# A nanobody against Enterococcus faecalis MerR

The target was MerR from Enterococcus faecalis: MTTRTNPYDPKNSNLIKIGSNLKRLRNKKKLSIETFSEKVSLSSKSISNYERGLNLISIESIIRIHESGLFEEYNLLDLFQILIIDVFDSSEK

The starting nanobody, numbered sequentially along its chain: QVQLQESGGGLVQPGGSLRLSCAASGSSISRYFMGWYRQPPGKQREWVATIGLLGSTNYADSVKGRFAISRDNAKNTVYLQMNDLKPEDTAVYYCNADRSREESWGQGTQVTVSS

Backbone model:
């Protein structure tokens, strides 16, 4: 019964897209969730939940990712752009 | 999807300069993080410089003060000005366009710094 009466919830789609952006950043560094979580000082459960779209990544989590030094190619605003703002860019839909 | 074509590579003496260009087609680069990466002989590809949508720039420590990335969205082109070139800068240089769910790479342009 999920086909005709199951309109896509935009909020859930956005969390999934944000999570996929985080996963993409981690995969660019070729790190497992466990190793990535250790380097950015967050729990593996938090990273997993963010990547699966179960939780919205917190501002504090983004700051920790930036402070880890893993992404020298990006400043803090760049990380916000990549993880969050790009999901809402309507010119790409 | 954006397609990227690099140009401007070549052979240059140490201390010389080159300007790389990356022409984009298929889509406007205005919403992409643009970057330059390089692959030295026998080594893995490494990041060189990034320019964001609002013009923020970041550089690898090894090139700071010598290289300058810029973008011209009206010409759909990104540049890398390389000054004071050193033999260690010898590499294939790749242009990268990156947006949350989409990444594109050029084919690369060879830069060789040798006396």
């Amino acid at each position: 019964m999920t086909t005709r009466t199951n309109p896509y919830d935009p909020k859930n789609s956005n969390l999934i897209k944000i999570g996929s952006n985080l996963k993409r950043l981690r995969n660019k560094k070729k790190l497992s969730i466990e190793t990535f979580s250790e380097k950015v000082s967050l729990s593996s459960k938090s990273i997993s939940n963010y990547e699966r779209g179960l939780n919205l990544i917190s501002i504090e989590s983004i700051i920790r990712i930036h402070e880890s030094g893993l992404f020298e190619e990006y400043n803090l605003l760049d990380l916000f752009q990549i993880l969050i703002i790009d999901v809402f860019d309507s010119s790409e839909k | 999807q954006v397609q990227l074509q690099e140009s401007g590579g070549g052979l240059v003496q140490p201390g010389g300069s080159l300007r790389l260009s990356c022409a984009a087609s298929g889509s406007s680069i205005s919403r992409y993080f643009m970057g330059w990466y390089r692959q030295p002989p026998g080594k893995q590809r490494e990041w060189v410089a990034t320019i964001g949508l609002l013009g923020s720039t970041n550089y690898a420590d090894s090139v700071k003060g010598r290289f300058a990335i810029s973008r011209d969205n009206a010409k759909n082109t990104v540049y890398l000005q390389m000054n004071d070139l050193k033999p260690e800068d010898t590499a294939v240089y790749y242009c990268n366009a990156d947006r949350s769910r989409e990444e594109s790479w050029g084919q690369g342009t060879q830069v060789t710094v040798s006396s």

All structures and binding effects were computed rather than measured.

## CDR2, CDR3 and the charged faces of the target

The first variant combined T50N, L53I and N58D in CDR2. Binder T50 and N58 had hydrogen-bonded to the backbone of target E73, N58 also to D78, while L53 grazed Q81. The variant was predicted to bind far less tightly than the starting design. No reliable pose emerged. An aspartate beside the target's acids may have been repelled, though no substitution was isolated.

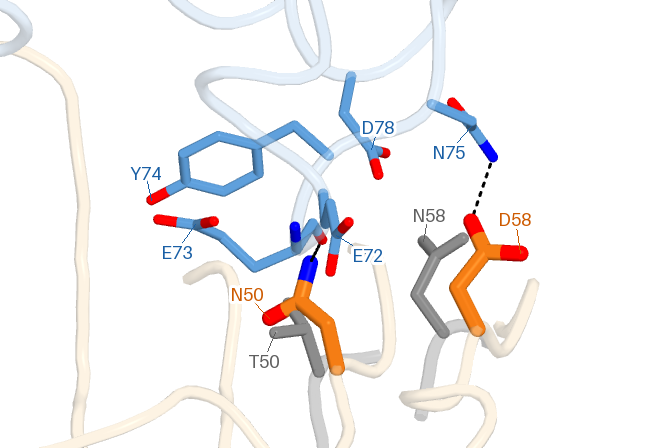
N58D and T50N near target E72, E73 and D78, with old side chains gray, new ones orange and target residues blue. Throughout, dashed lines are the polar contacts of just the one model drawn; a bond that most other predictions lack is treated as absent in the text.

Next came S56H, D98Y and R99Y. Binder S56 had hydrogen-bonded to target D78, D98 had formed salt bridges with R24 and K28, and R99 had brushed R24. After these substitutions, predicted affinity was lower. H56 bonded to target N75, Y98 lay against R24 and I82, and Y99 reached D86, D89 and E92. These contacts perhaps could not repay the lost salt bridges.

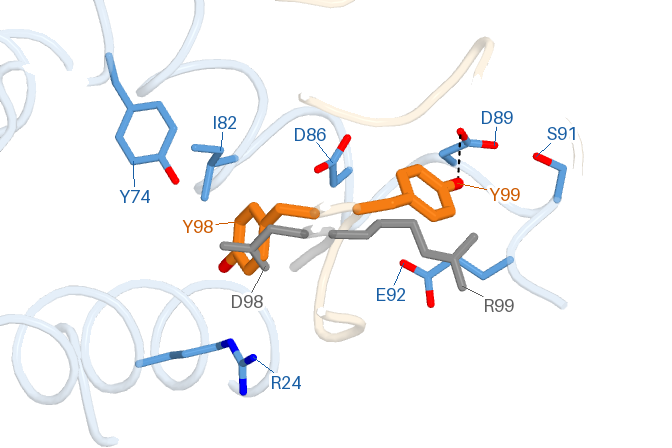
D98Y and R99Y with target R24, I82, D86, D89 and E92.

F33Y, N58A and R101G altered a binder ring resting on target Y74, D78, Q81 and I82, the asparagine bonded to E73 and D78, and an arginine with only glancing contacts. Computed affinity decreased sharply relative to the running best, still the starting design. Without a dependable pose, the cause remained open.

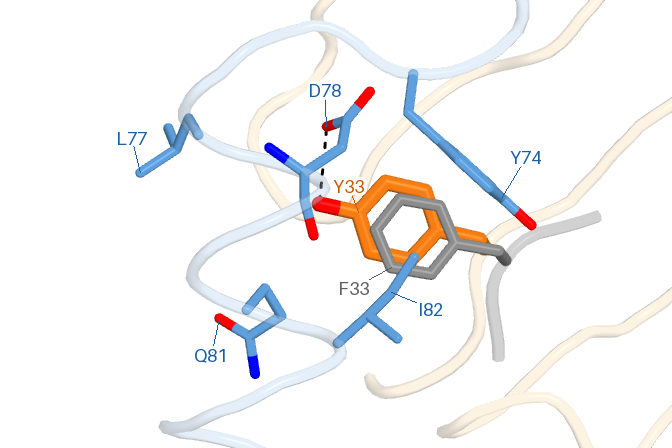
F33Y among target Y74, D78, Q81 and I82.

S56K, D98P and S100G replaced the binder's partner for target D78, its aspartate facing R24 and K28, and a serine whose backbone bonded to R24. Together they left a much weaker predicted binder, with no trustworthy pose. Proline removes a charge and restricts the backbone, making it a plausible but unproven cause.

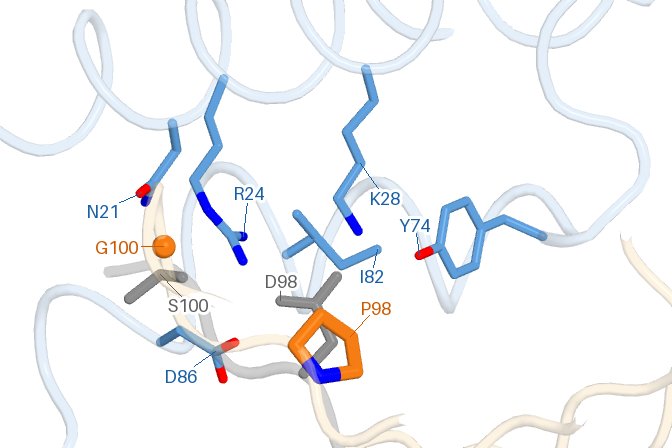
S100G and D98P near target R24 and K28, with the variant laid onto the earlier design's pose.

T50Q, D98Y and S100N changed the binder residues that held the target's E73 backbone, R24 and K28. According to the prediction, this variant bound far worse than the running best. Its placement was uncertain, but it too lacked the acid at binder position 98.

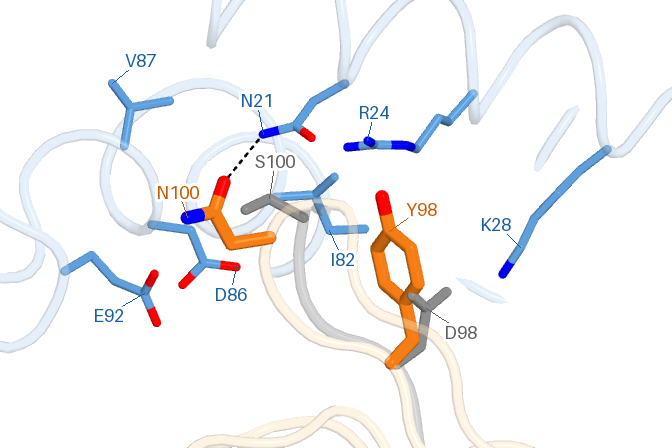
D98Y and S100N near target N21, R24 and K28.

D98L alone replaced the binder aspartate paired with target R24 and K28. Introducing it lowered predicted binding. Leucine only skimmed R24, Y74 and I82, suggesting that a hydrophobic group of similar size could not stand in for the charge.

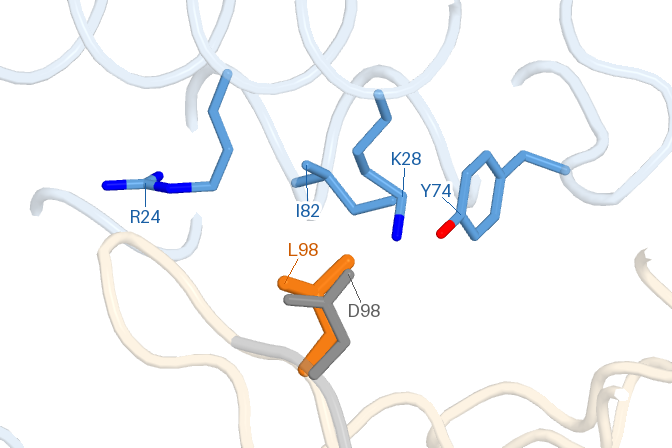
D98L beside target R24, K28, Y74 and I82.

## The CDR3 loop

S100G was then tested alone, at the binder serine whose backbone bonded to target R24. The variant was expected to bind far more tightly and became the running best. Glycine kept that bond, while binder D98 gained a hydrogen bond to target Y74 and R99 gained salt bridges with D86 and D89. In CDR2, S56 let go of target D78, and N58 of E73. Glycine's small size and backbone freedom probably let the loop settle where its neighbors found partners.

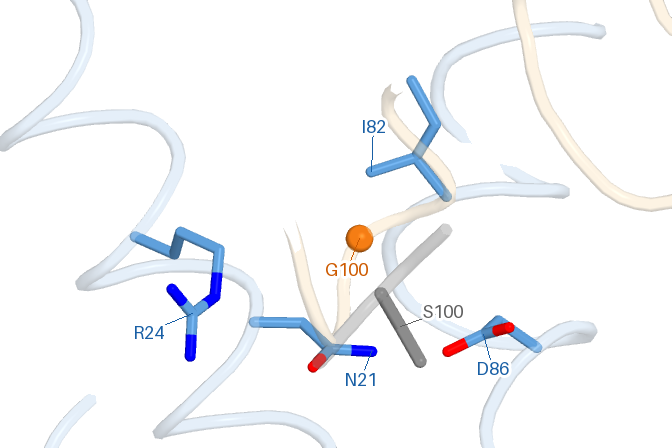
S100G with target N21, R24, I82 and D86.

On this background, E102Y replaced a binder glutamate that lay at the edge of target R24. Afterward, modelled affinity was much lower. Tyrosine made equally little contact, but binder R101 lost its hydrogen bonds to target D86, and T50 left Y74. The effect seemed indirect, perhaps through loop shape.

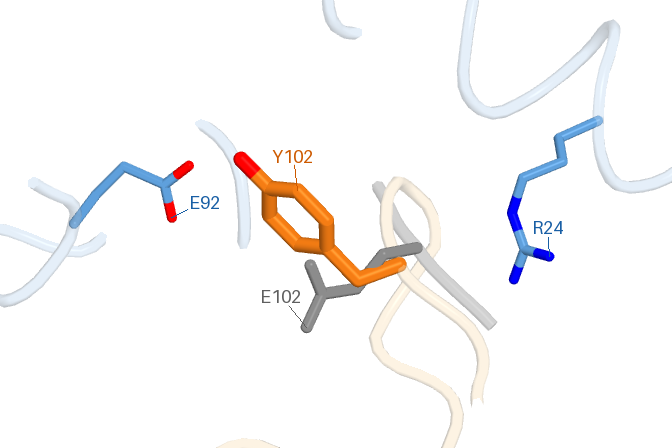
E102Y near target R24 and E92.

D98E lengthened the binder acid that now engaged target K28 and Y74. Predicted affinity fell steeply relative to the running best. Glutamate kept both interactions, yet binder R99 lost its salt bridges with target D86 and D89. In this setting, the extra methylene may have displaced the loop.

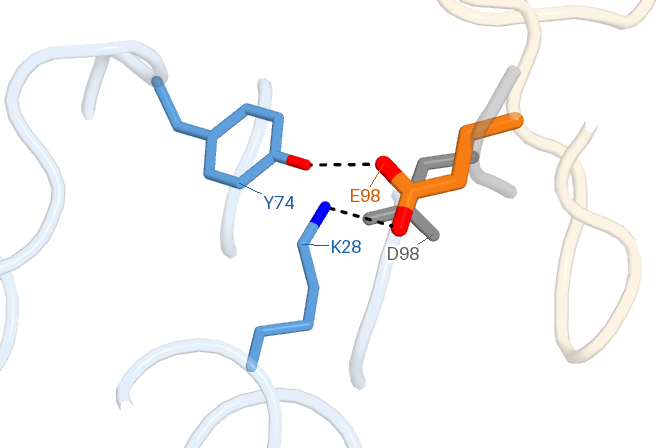
D98E with target K28 and Y74.

R99V removed the binder arginine that bridged target D86 and D89. It left a far weaker binder in the model. Valine scarcely reached R24 or D86, and binder R101 lost its backbone bond to D86. A short, neutral side chain apparently could not serve this acidic patch.

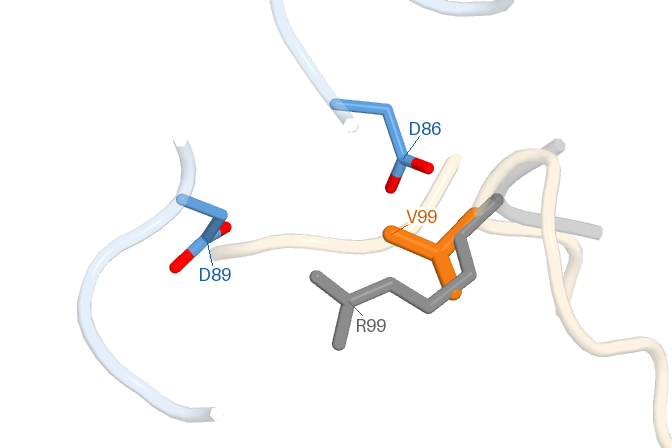
R99V opposite target D86 and D89.

R31Y, R99N and G100T were made together. Binder R31 had rested on target S91, R99 had paired with D86 and D89, and G100 had bonded to R24. According to the prediction, the variant bound worse than the running best. Y31 and N99 found no lasting partners, while T100 leaned on target I82. The missing salt bridges probably contributed, although the contacts did not explain why the loss was milder than with R99V.

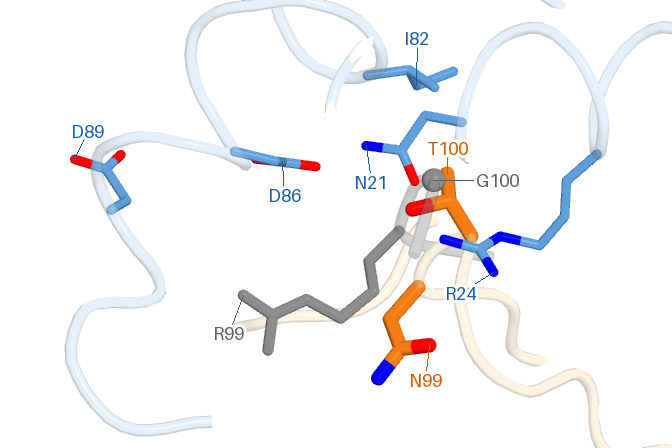
G100T and R99N near target R24, I82, D86 and D89.

R99K kept a positive charge at the binder position facing target D86 and D89. Introducing it greatly lowered computed binding. Lysine only grazed D86, and binder R101 came close to the like-charged target K17. Charge alone seemed insufficient without arginine's reach and broad guanidinium group.

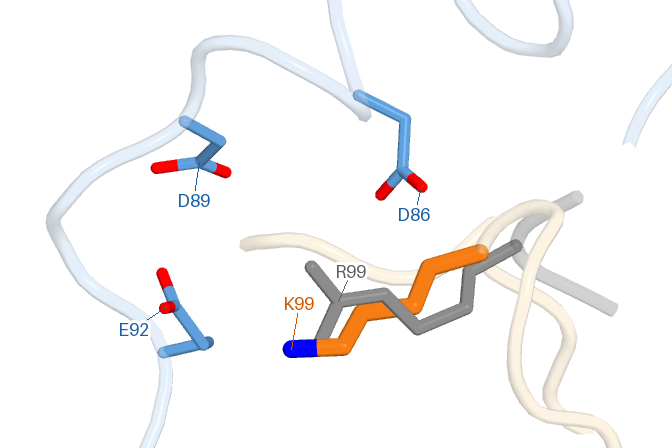
R99K with target D86, D89 and E92.

R99P put a rigid ring in place of the same bridging arginine. The variant was predicted to bind far less tightly than the running best. Proline made no steady contact, and binder R101 lost its bonds to target D86, again suggesting that R99 helped anchor the loop.

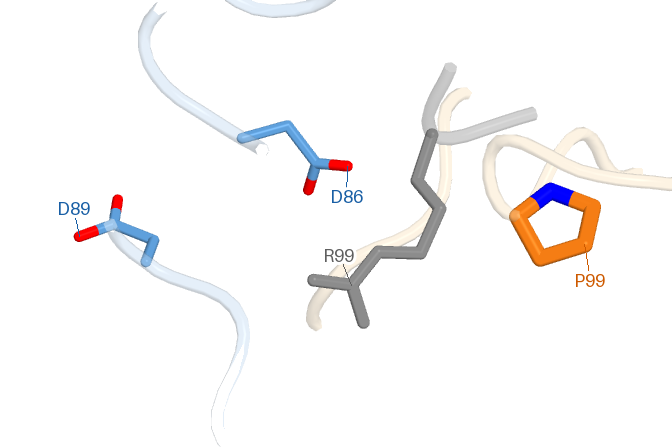
R99P opposite target D86 and D89.

G100E added an acidic side chain where the binder backbone bonded to target R24. After this substitution, expected affinity was much lower. Glutamate kept that bond and added one to target N21, but binder D98 lost Y74 and R99 lost D86. As with serine and threonine, a side chain here seemed to keep the neighbors from their best positions.

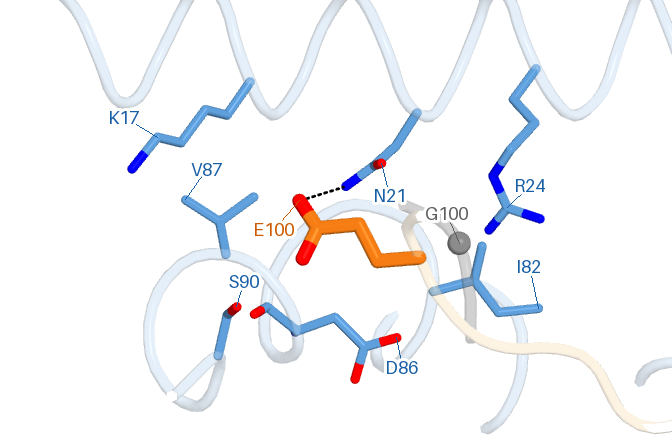
G100E among target N21, R24, I82 and D86.

## CDR2 and the target's E72–N75 loop

S56Y enlarged a binder serine that lay loosely beside target N75 and D78. Predicted affinity decreased relative to the running best, still the S100G design. Tyrosine merely brushed N75, and the contacts offered no clear reason for the loss.

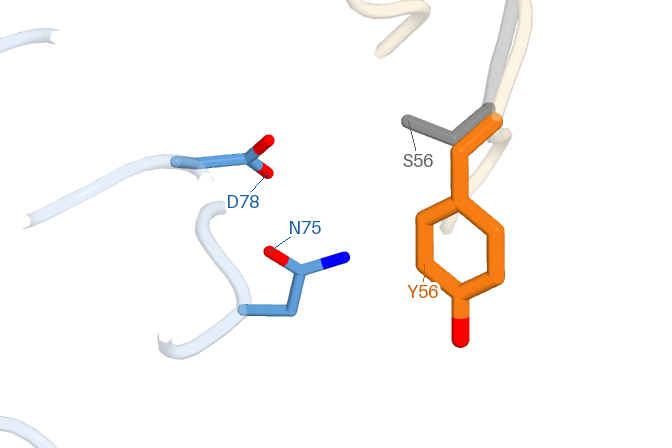
S56Y near target N75 and D78.

N58R replaced a binder asparagine that by then only skirted target E72 to N75 and D78. It yielded a stronger predicted binder, which became the running best. Arginine hydrogen-bonded to the target's E72 backbone and lay along Y74 and N75, while binder E103 gained packing against K28. Its length probably closed a gap, and its charge may have suited the acidic surroundings.

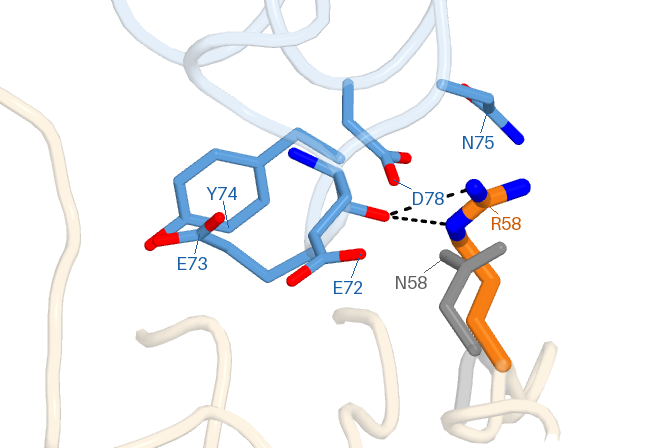
N58R with target E72, E73, Y74, N75 and D78.

## The surface around target Y74, Q81 and I82

F33I, L53V and D98E were added to the design carrying S100G and N58R. Binder F33 had covered target Y74, D78, Q81 and I82, L53 had rested on Q81, and D98 had engaged R24, K28 and Y74. According to the prediction, the variant bound better than the running best, and it was kept. I33 retained D78, Q81 and I82 but released Y74, and V53 stayed on Q81. E98 preserved the aspartate's bonds and also packed against R24 and Y74. Binder L54 gained target L77 and S56 bonded to N75, although R99 traded its D86 salt bridge for packing.

D98E alone had been strongly unfavorable on the earlier background, so context evidently mattered. The smaller I33 may have made room for glutamate near target Y74, but no substitution could be credited separately.

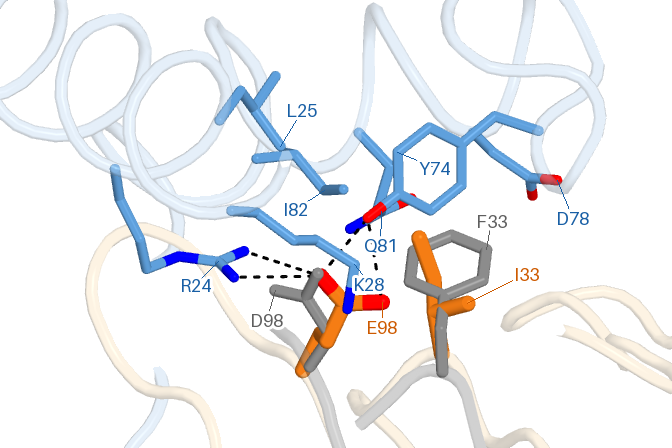
D98E and F33I with target R24, K28, Y74, Q81 and I82.

## What MerR asks of a binder

The best design overall carried F33I, L53V, N58R, D98E and S100G, and was predicted, with a confidently modelled interface, to bind far better than the start.

Its sequence was: QVQLQESGGGLVQPGGSLRLSCAASGSSISRYIMGWYRQPPGKQREWVATIGVLGSTRYADSVKGRFAISRDNAKNTVYLQMNDLKPEDTAVYYCNAERGREESWGQGTQVTVSS

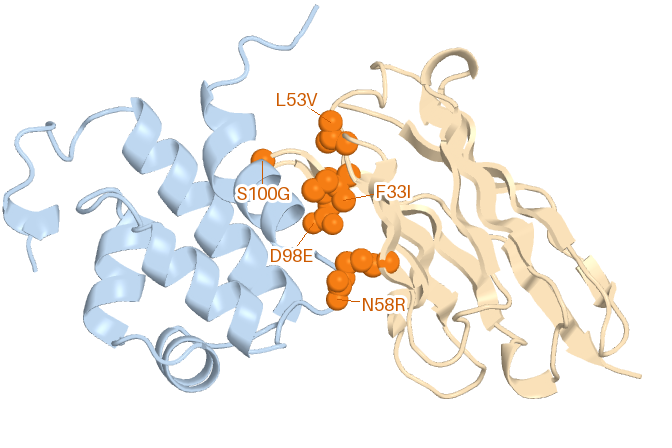
The final complex, with the target pale blue, the binder pale orange and side chains that differ from the start as orange spheres.

The predictions favored acids at binder positions 98 and 103, facing target R24 and K28, with the best length at 98 depending on context. They favored arginine at 99 for the acidic stretch of D86, D89 and E92, where binder R31 also paired with D89. Glycine at 100 gave the largest predicted gain, and arginine at 58 suited the target's E72–N75 loop. Hydrophobic residues at binder positions 33, 53 and 54 covered target L77, Q81 and I82, while W47 and T50 held E72 and E73.

The predictions disfavored removing the acid at 98, replacing arginine at 99 even with lysine, restoring a side chain at 100, and placing tyrosine at 56 or 102. Extra CDR2 contacts with target E73 and D78 repeatedly appeared in weaker predicted binders, so preserving the arrangement of CDR3 seemed to matter more than adding them.